A tyrosine on a helix of the target, near a stretch of strands and loops, marked the site examined here. The target was a Bacteriophage T5 Orf172 DNA-binding domain-containing protein from Geodia barretti, possibly just one domain of it, and the binder was a 68-residue helical miniprotein. Every structure and outcome here was computed, and none came from an assay.

Target sequence: MAKFVGKTLEEIAALPVFPEPEETDGGTVSAGGPGYVYFITESGHTSYFKVGRTVNPKIRAGNLQTGNPRELTMQAIEVPQMKVEDRLKEAMAAKYNRANGGKEWFSGNVAEAYNLFLAIVNAA

Starting binder sequence: SSLSAAEVALFGTEEEFIEVMRINIDLFRRGENGEKLTPEDVEPYIKKFPKFRRMFYMQIEFINALMQ

Modelled complex:
Amino acid sequence: MAKFVGKTLEEIAALPVFPEPEETDGGTVSAGGPGYVYFITESGHTSYFKVGRTVNPKIRAGNLQTGNPRELTMQAIEVPQMKVEDRLKEAMAAKYNRANGGKEWFSGNVAEAYNLFLAIVNAA
Amino acid sequence: SSLSAAEVALFGTEEEFIEVMRINIDLFRRGENGEKLTPEDVEPYIKKFPKFRRMFYMQIEFINALMQ
């Protein structure tokens, strides 16, 4: 079974905060429904990772684990618009090569890639 | 090689991005060395970079899961 770390929008909102920053911009119109984006890699330290979207991250993690003999670890984060995945894939493709001839996995520094994943998700 | 203009806008200044990346690498190194990271470990970083609060919490949770 893949290791799963996941947060709903409510759990994200409940994380501790410093004094709230002043609001400086207008609202954003949501174009899609909520769902999850995810970052998945092999447990331990590896050079391979994948990003994606799903409405059911535990099922998606199980499906990916079935095809991989090494244990996987997934971080899934609920987002208001699953189209955030487009930004994630674009950013990863700009910085990292695809594994094995263009499959959906990328090759590179997992720590750096995860930081980019979090940055994009938290700006959404 | 360099951040895109969109990535710079997301992180704020390039200096903030560079420091946040260094913090992230340090946290990963500590996890690789067997340390279990706690919210207290990132509290000083959250105080300095409140924009990245959620990122720091999610980062330590993932590192702990990844390295166990």

In the starting model, that tyrosine, Tyr114, met the binder's Phe28, Met58, Gln59 and Phe62. The binder's first two helices lay along the target helix that carried it, while its fourth helix also reached the strands and loops. Each design mutated the running best, which at first was this starting binder.

Introduced into the running best, phenylalanine 11 to isoleucine and methionine 58 to glutamine produced a large gain in predicted binding. In the binder's first helix, Ile11 kept the old contact with target Ala119 and added Ala123. In the fourth, Met58 had rested against target Lys7, Ile12, Ile77 and Leu118, with a backbone hydrogen bond involving Tyr114. Gln58 left Lys7 and Ile12, kept the rest, and added a hydrogen bond to Asn122 and a backbone one involving Gln75. The pose shifted, bringing binder Ser2 to target Arg87 and Leu116, and binder Leu3 to Leu116. An amide plausibly suited this partly polar spot, but neither mutation could be credited alone. Both were carried forward.

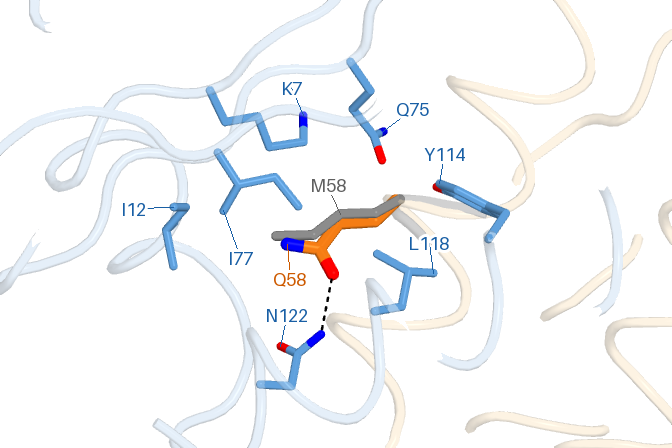
Methionine 58 to glutamine, with the old side chain gray, the new one orange, and target residues including Tyr114, Leu118 and Asn122 blue. Here and below, any dashes link polar atoms that lie close in one sampled model; a bond that most other predictions lack is treated as absent in the text.

Glutamine 59 to asparagine was flagged as probably much tighter than the running best. In the fourth helix, Gln59 had leaned on target Tyr114, whereas Asn59 hydrogen-bonded to target Asn115. Binder Asn24 also gained a hydrogen bond to Asn115, binder Met21 reached target Glu112, and binder Phe62 replaced Leu66 against target Thr41. The shorter amide seemed to let the surrounding helices settle more closely. This design became the running best.

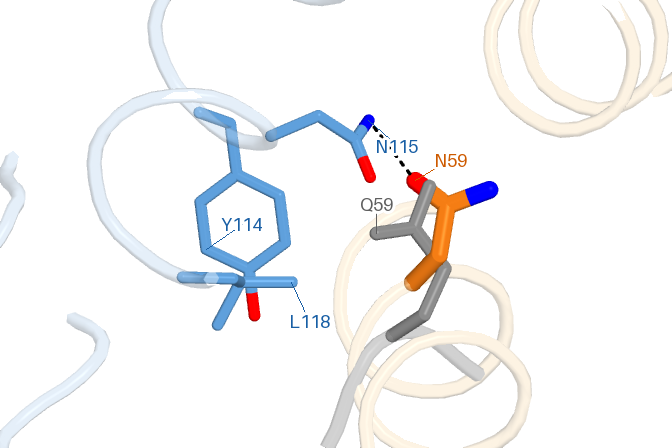
Glutamine 59 to asparagine, beside target Tyr114, Asn115 and Leu118.

As a result of serine 4 to threonine and leucine 66 to histidine, much predicted affinity was lost. Ser4, in the binder's opening loop, had only grazed target Arg87. Leu66, in the fourth helix, had lain against target Ser43 and Thr73 and shared a backbone-to-backbone hydrogen bond with Gly44. The mutant had no reliable placement, so its contacts could not be read. Leu66 was the likelier cause, and both mutations were dropped.

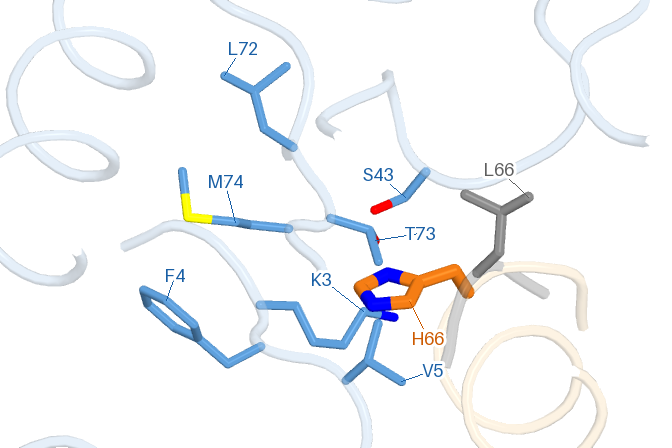
Leucine 66 to histidine, laid onto the earlier pose near target Val5, Ser43 and Thr73.

After leucine 66 to histidine alone, the predicted affinity was much lower. Again no dependable pose emerged, so this mutation was enough without the threonine. A flat, polar ring perhaps fitted poorly where leucine had nestled against target Ser43 and Thr73, and may have disturbed the backbone pairing with Gly44. Leu66 stayed.

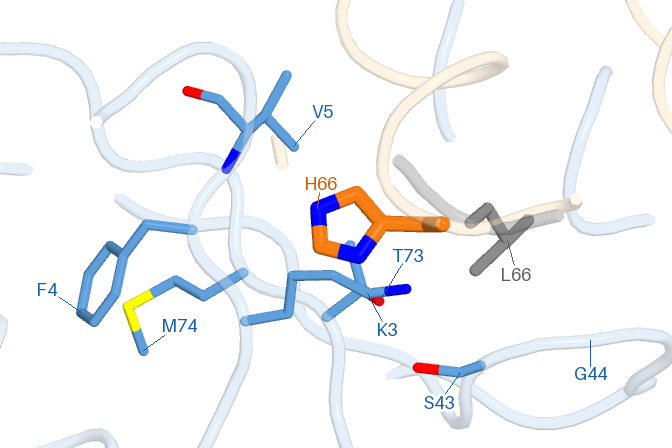
Leucine 66 to histidine, overlaid on the earlier pose with target Ser43, Gly44 and Thr73.

Introduced into the running best, methionine 21 to asparagine and phenylalanine 62 to isoleucine produced a large loss in predicted binding. Met21, in the second helix, had covered target Glu112 and Asn115. Phe62, in the fourth, had spanned target Val5, Phe39, Thr41, Thr73 and Tyr114. No trustworthy complex was obtained. Both replacements offered less nonpolar surface, but their effects could not be separated, and neither was kept.

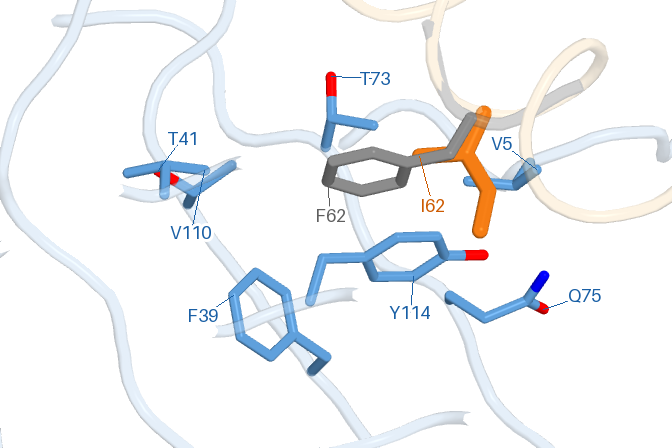
Phenylalanine 62 to isoleucine, placed on the earlier pose among target Phe39, Thr41, Thr73 and Tyr114.

Leucine 3 to valine was flagged as probably much looser than the running best. From the opening loop, Leu3 had covered target Leu116, Ala119 and Ile120, while Val3 held no consistent contact. Distant contacts changed too, with binder Ala65 losing target Lys3 and binder Met67 losing Gly44. Valine was apparently too short for this hydrophobic patch, so leucine was retained.

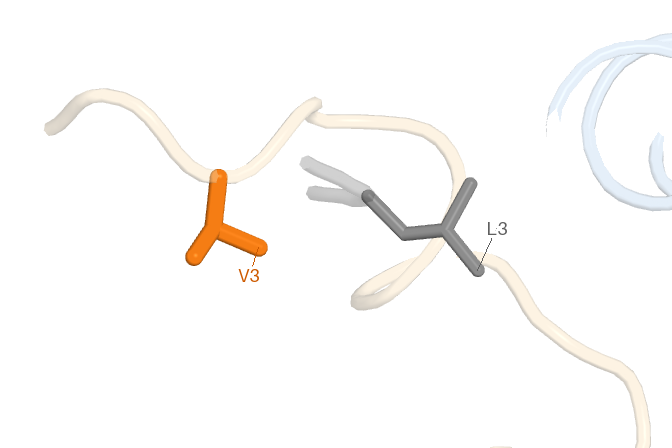
Leucine 3 to valine, with the old binder laid onto the new pose and no target residue near enough to draw.

As a result of methionine 67 to phenylalanine, predicted affinity was neither appreciably gained nor lost. At the end of the fourth helix, both side chains rested on target Gly44. The ring found no new partner, suggesting an edge position with room to spare. The running best kept Met67.

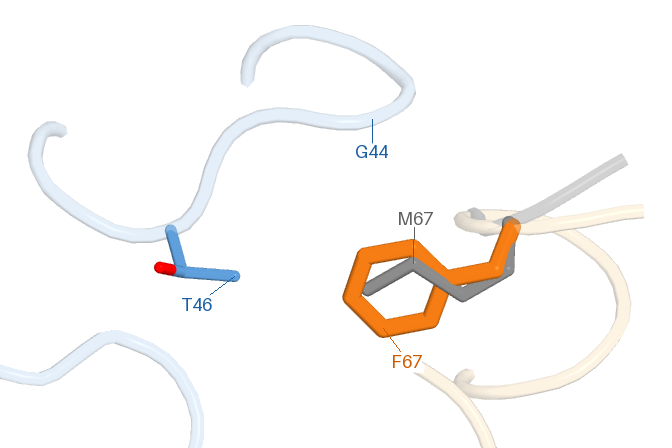
Methionine 67 to phenylalanine, next to target Gly44 and Thr46.

After leucine 10 to lysine and glutamate 61 to aspartate, the predicted affinity was lower. Lys10, in the first helix, touched target Ala123 as leucine had, but brought a charge to a nonpolar contact. Glu61, in the fourth, had only brushed target Val5, whereas Asp61 lay against Phe4 and Val5 and hydrogen-bonded to the backbone of Val5 and Gly6. Among other shifts, binder Met21, Phe62 and Ala65 lost target Glu112, Val5 and Lys3, respectively. The new bonds may have come at the expense of the existing fit, though either mutation could have been responsible. Both were discarded.

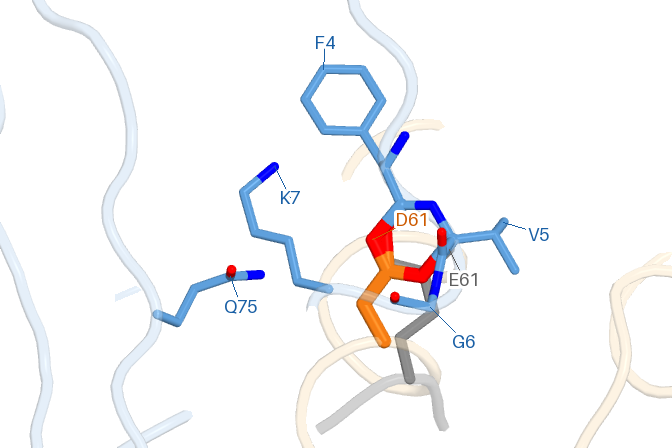
Glutamate 61 to aspartate, beside target Phe4, Val5 and Gly6.

Introduced into the running best, methionine 55 to serine produced a loss in predicted binding. In the fourth helix, Met55 had covered target Leu118 and Ala119. Ser55 hydrogen-bonded to target Asn122 instead, and binder Leu10 came away from target Ala123. The polar bond apparently did not repay the hydrophobic burial given up, and Met55 stayed.

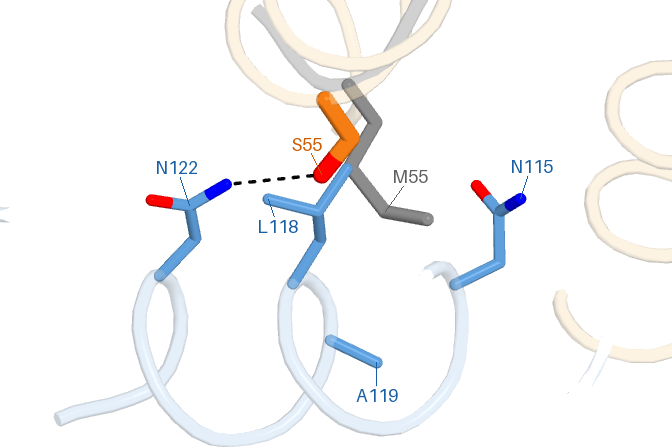
Methionine 55 to serine, with target Leu118, Ala119 and Asn122.

Isoleucine 25 to lysine was flagged as probably much looser than the running best. Ile25, in the second helix, had sat against target Ala111 and Glu112. Lys25 traded that packing for a salt bridge with Glu112. Surface salt bridges compete with water and often yield little, so the nonpolar cover was probably worth more. The mutation was not kept.

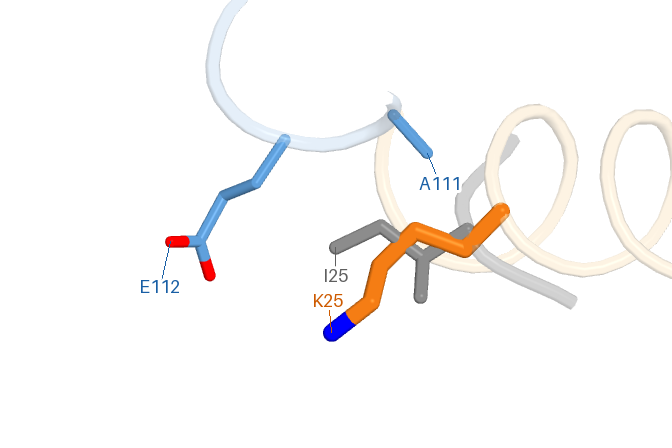
Isoleucine 25 to lysine, facing target Ala111 and Glu112.

As a result of asparagine 24 to serine and phenylalanine 28 to methionine, both in the second helix, predicted affinity was lost. Ser24 kept the hydrogen bond to target Asn115 but no longer packed against it, and Met28 touched target Ala111 as the ring had. Some contacts appeared elsewhere, but binder Ile25 left target Ala111 and Glu112, and binder Gln58 lost its backbone bond with target Tyr114. The slimmer pair may have seated this helix less well, with neither singled out. Both were dropped.

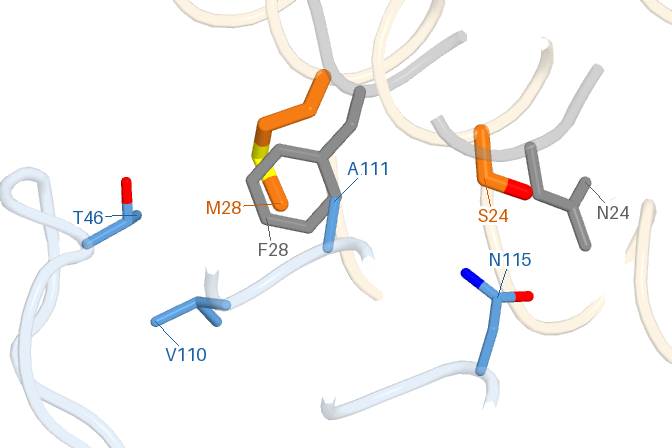
Asparagine 24 to serine and phenylalanine 28 to methionine, near target Ala111 and Asn115.

After serine 4 to threonine and asparagine 59 to glutamine, the predicted affinity was much lower. Thr4, like serine, merely skimmed target Arg87. Gln59 kept a hydrogen bond to target Asn115 but leaned on Tyr114 again, and binder Met21 and Phe62 lost target Glu112 and Thr41. This undid contacts won with asparagine, pointing to the longer amide, though the threonine was not tested alone. A bond to Asn115 seemed insufficient by itself. Neither mutation was adopted.

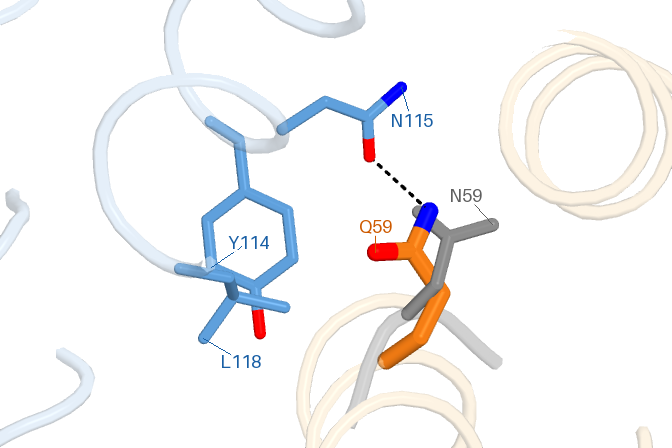
Asparagine 59 to glutamine, beside target Tyr114, Asn115 and Leu118.

Introduced into the running best, leucine 3 to phenylalanine and phenylalanine 62 to leucine produced a large loss in predicted binding. The binder could not be placed with confidence. A ring may have been awkward on target Leu116, Ala119 and Ile120, or leucine too small for the space bounded by target Phe39, Thr41 and Tyr114. The design could not distinguish these explanations and was set aside.

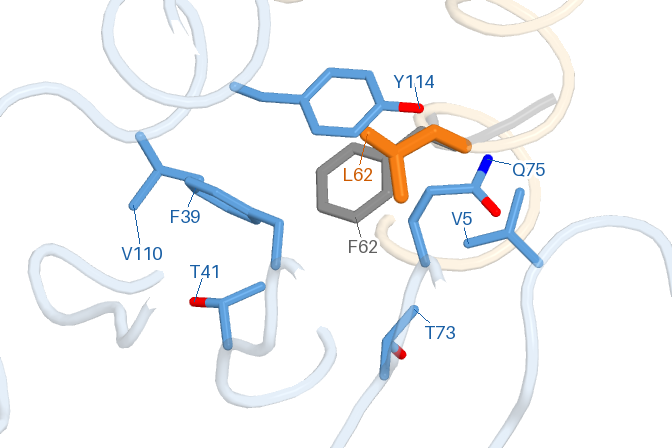
Phenylalanine 62 to leucine, laid onto the earlier pose among target Phe39, Thr41 and Tyr114.

Asparagine 59 to isoleucine was flagged as probably much looser than the running best. Ile59 lay against target Tyr114 and Leu118, and its side chain could not hydrogen-bond to Asn115. As with glutamine, binder Met21 lost target Glu112 and binder Phe62 lost Thr41. Extra bulk toward the tyrosine appeared to unsettle the wider fit, even when hydrophobic. Asn59 stayed.

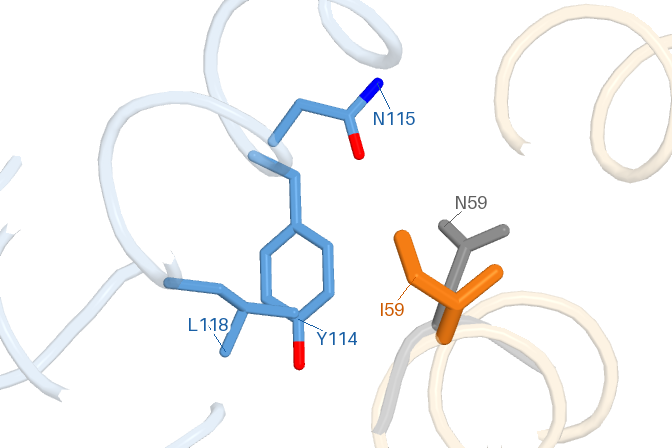
Asparagine 59 to isoleucine, with target Tyr114, Asn115 and Leu118.

As a result of isoleucine 11 to methionine, much predicted affinity was lost. Ile11 had touched only target Ala123 in the running best, and Met11 reached Ala119 as well. Yet binder Asn59 lost its bond to target Asn115, while binder Met21 and Phe62 left target Glu112 and Val5. Despite gains elsewhere, the longer chain may have nudged the binder out of register. Isoleucine was retained.

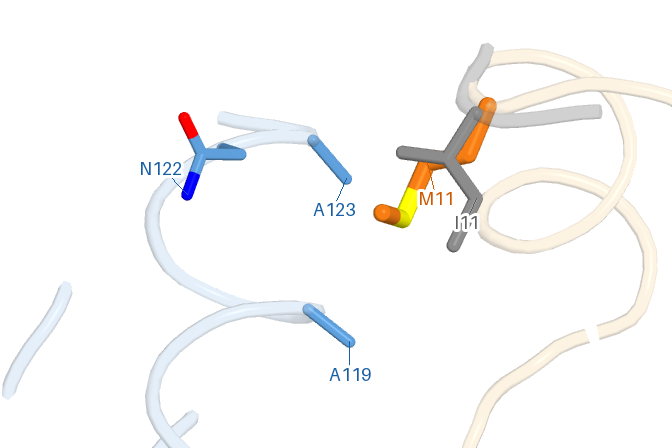
Isoleucine 11 to methionine, near target Ala119, Asn122 and Ala123.

After methionine 55 to phenylalanine, the predicted affinity was much lower. No reliable pose remained to show what replaced methionine's contacts with target Leu118 and Ala119. Taken with the serine result, this suggested a need for a nonpolar chain flexible enough to follow the helix surface. The mutation was dropped.

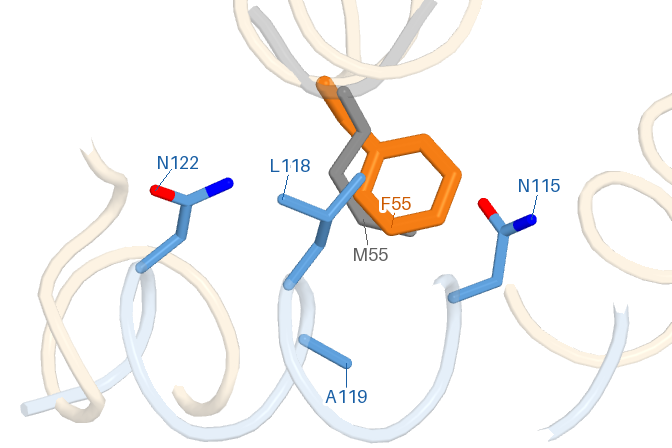
Methionine 55 to phenylalanine, overlaid on the earlier pose beside target Leu118 and Ala119.

Introduced into the running best, asparagine 59 to serine and phenylalanine 62 to leucine produced a large loss in predicted binding. The pose was too uncertain to interpret. Serine may have fallen short of target Asn115, and leucine may have underfilled the space by target Phe39 and Tyr114. Every replacement of Phe62 had fared badly, but always alongside another mutation. Neither change was kept.

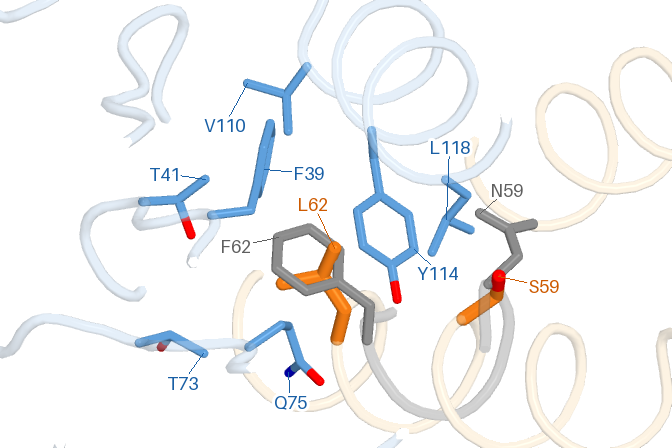
Asparagine 59 to serine and phenylalanine 62 to leucine, with target Phe39, Thr41, Tyr114 and Leu118.

Alanine 65 to serine was flagged as probably much looser than the running best. In the fourth helix, Ala65 had touched target Val5 and made a backbone hydrogen bond with target Lys3. Ser65 met target Lys7 instead, and the pose shifted, bringing binder Glu7 to target Leu116 and binder Phe28 to Tyr114. A hydroxyl may have been unwelcome against valine, although the contacts did not fully explain so large an effect. Ala65 stayed.

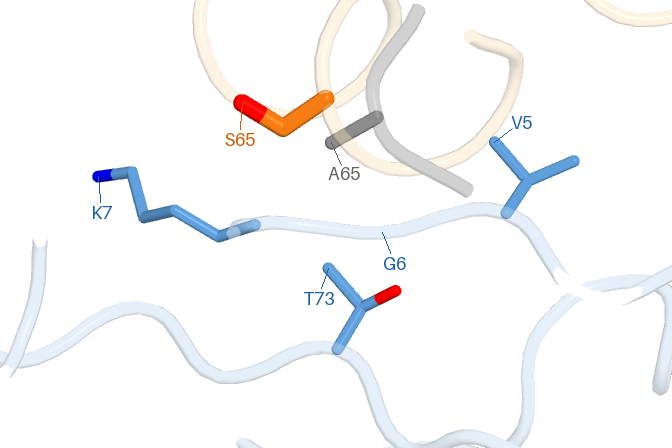
Alanine 65 to serine, beside target Val5, Gly6 and Lys7.

The best design overall was the second, carrying phenylalanine 11 to isoleucine, methionine 58 to glutamine and glutamine 59 to asparagine. Its modelled interface was confident, and it was predicted to bind far better than the starting binder.

Final binder sequence: SSLSAAEVALIGTEEEFIEVMRINIDLFRRGENGEKLTPEDVEPYIKKFPKFRRMFYQNIEFINALMQ

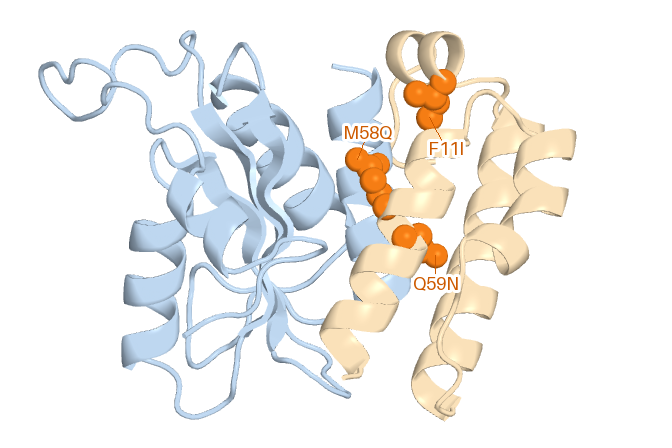
The whole final complex, with the target pale blue, the binder pale orange and the side chains that differ from the start as orange spheres.

For this target, the predictions favored closely fitted nonpolar side chains along the Tyr114 helix. The binder did best with leucine at 3 over target Leu116, Ala119 and Ile120, compact isoleucine at 11 against Ala123, isoleucine at 25 over Ala111 and Glu112, and flexible methionine at 55 over Leu118 and Ala119. Amides supplied the polar fit, above all the short Asn59 bonded to target Asn115. Binder Asn24 also bonded to Asn115 and binder Gln58 to Asn122, though neither was varied alone.

Toward the target's strands and loops, the predictions favored alanine at 65 against Val5, leucine at 66 beside Ser43 and Thr73, and probably phenylalanine at 62 between Phe39 and Tyr114. Position 67 accepted either methionine or phenylalanine. They weighed against shortening Leu3, lengthening Ile11, adding bulk at 55 or 59, and putting polar side chains at 25, 55, 65 or 66, even where the exchange offered a new hydrogen bond or salt bridge.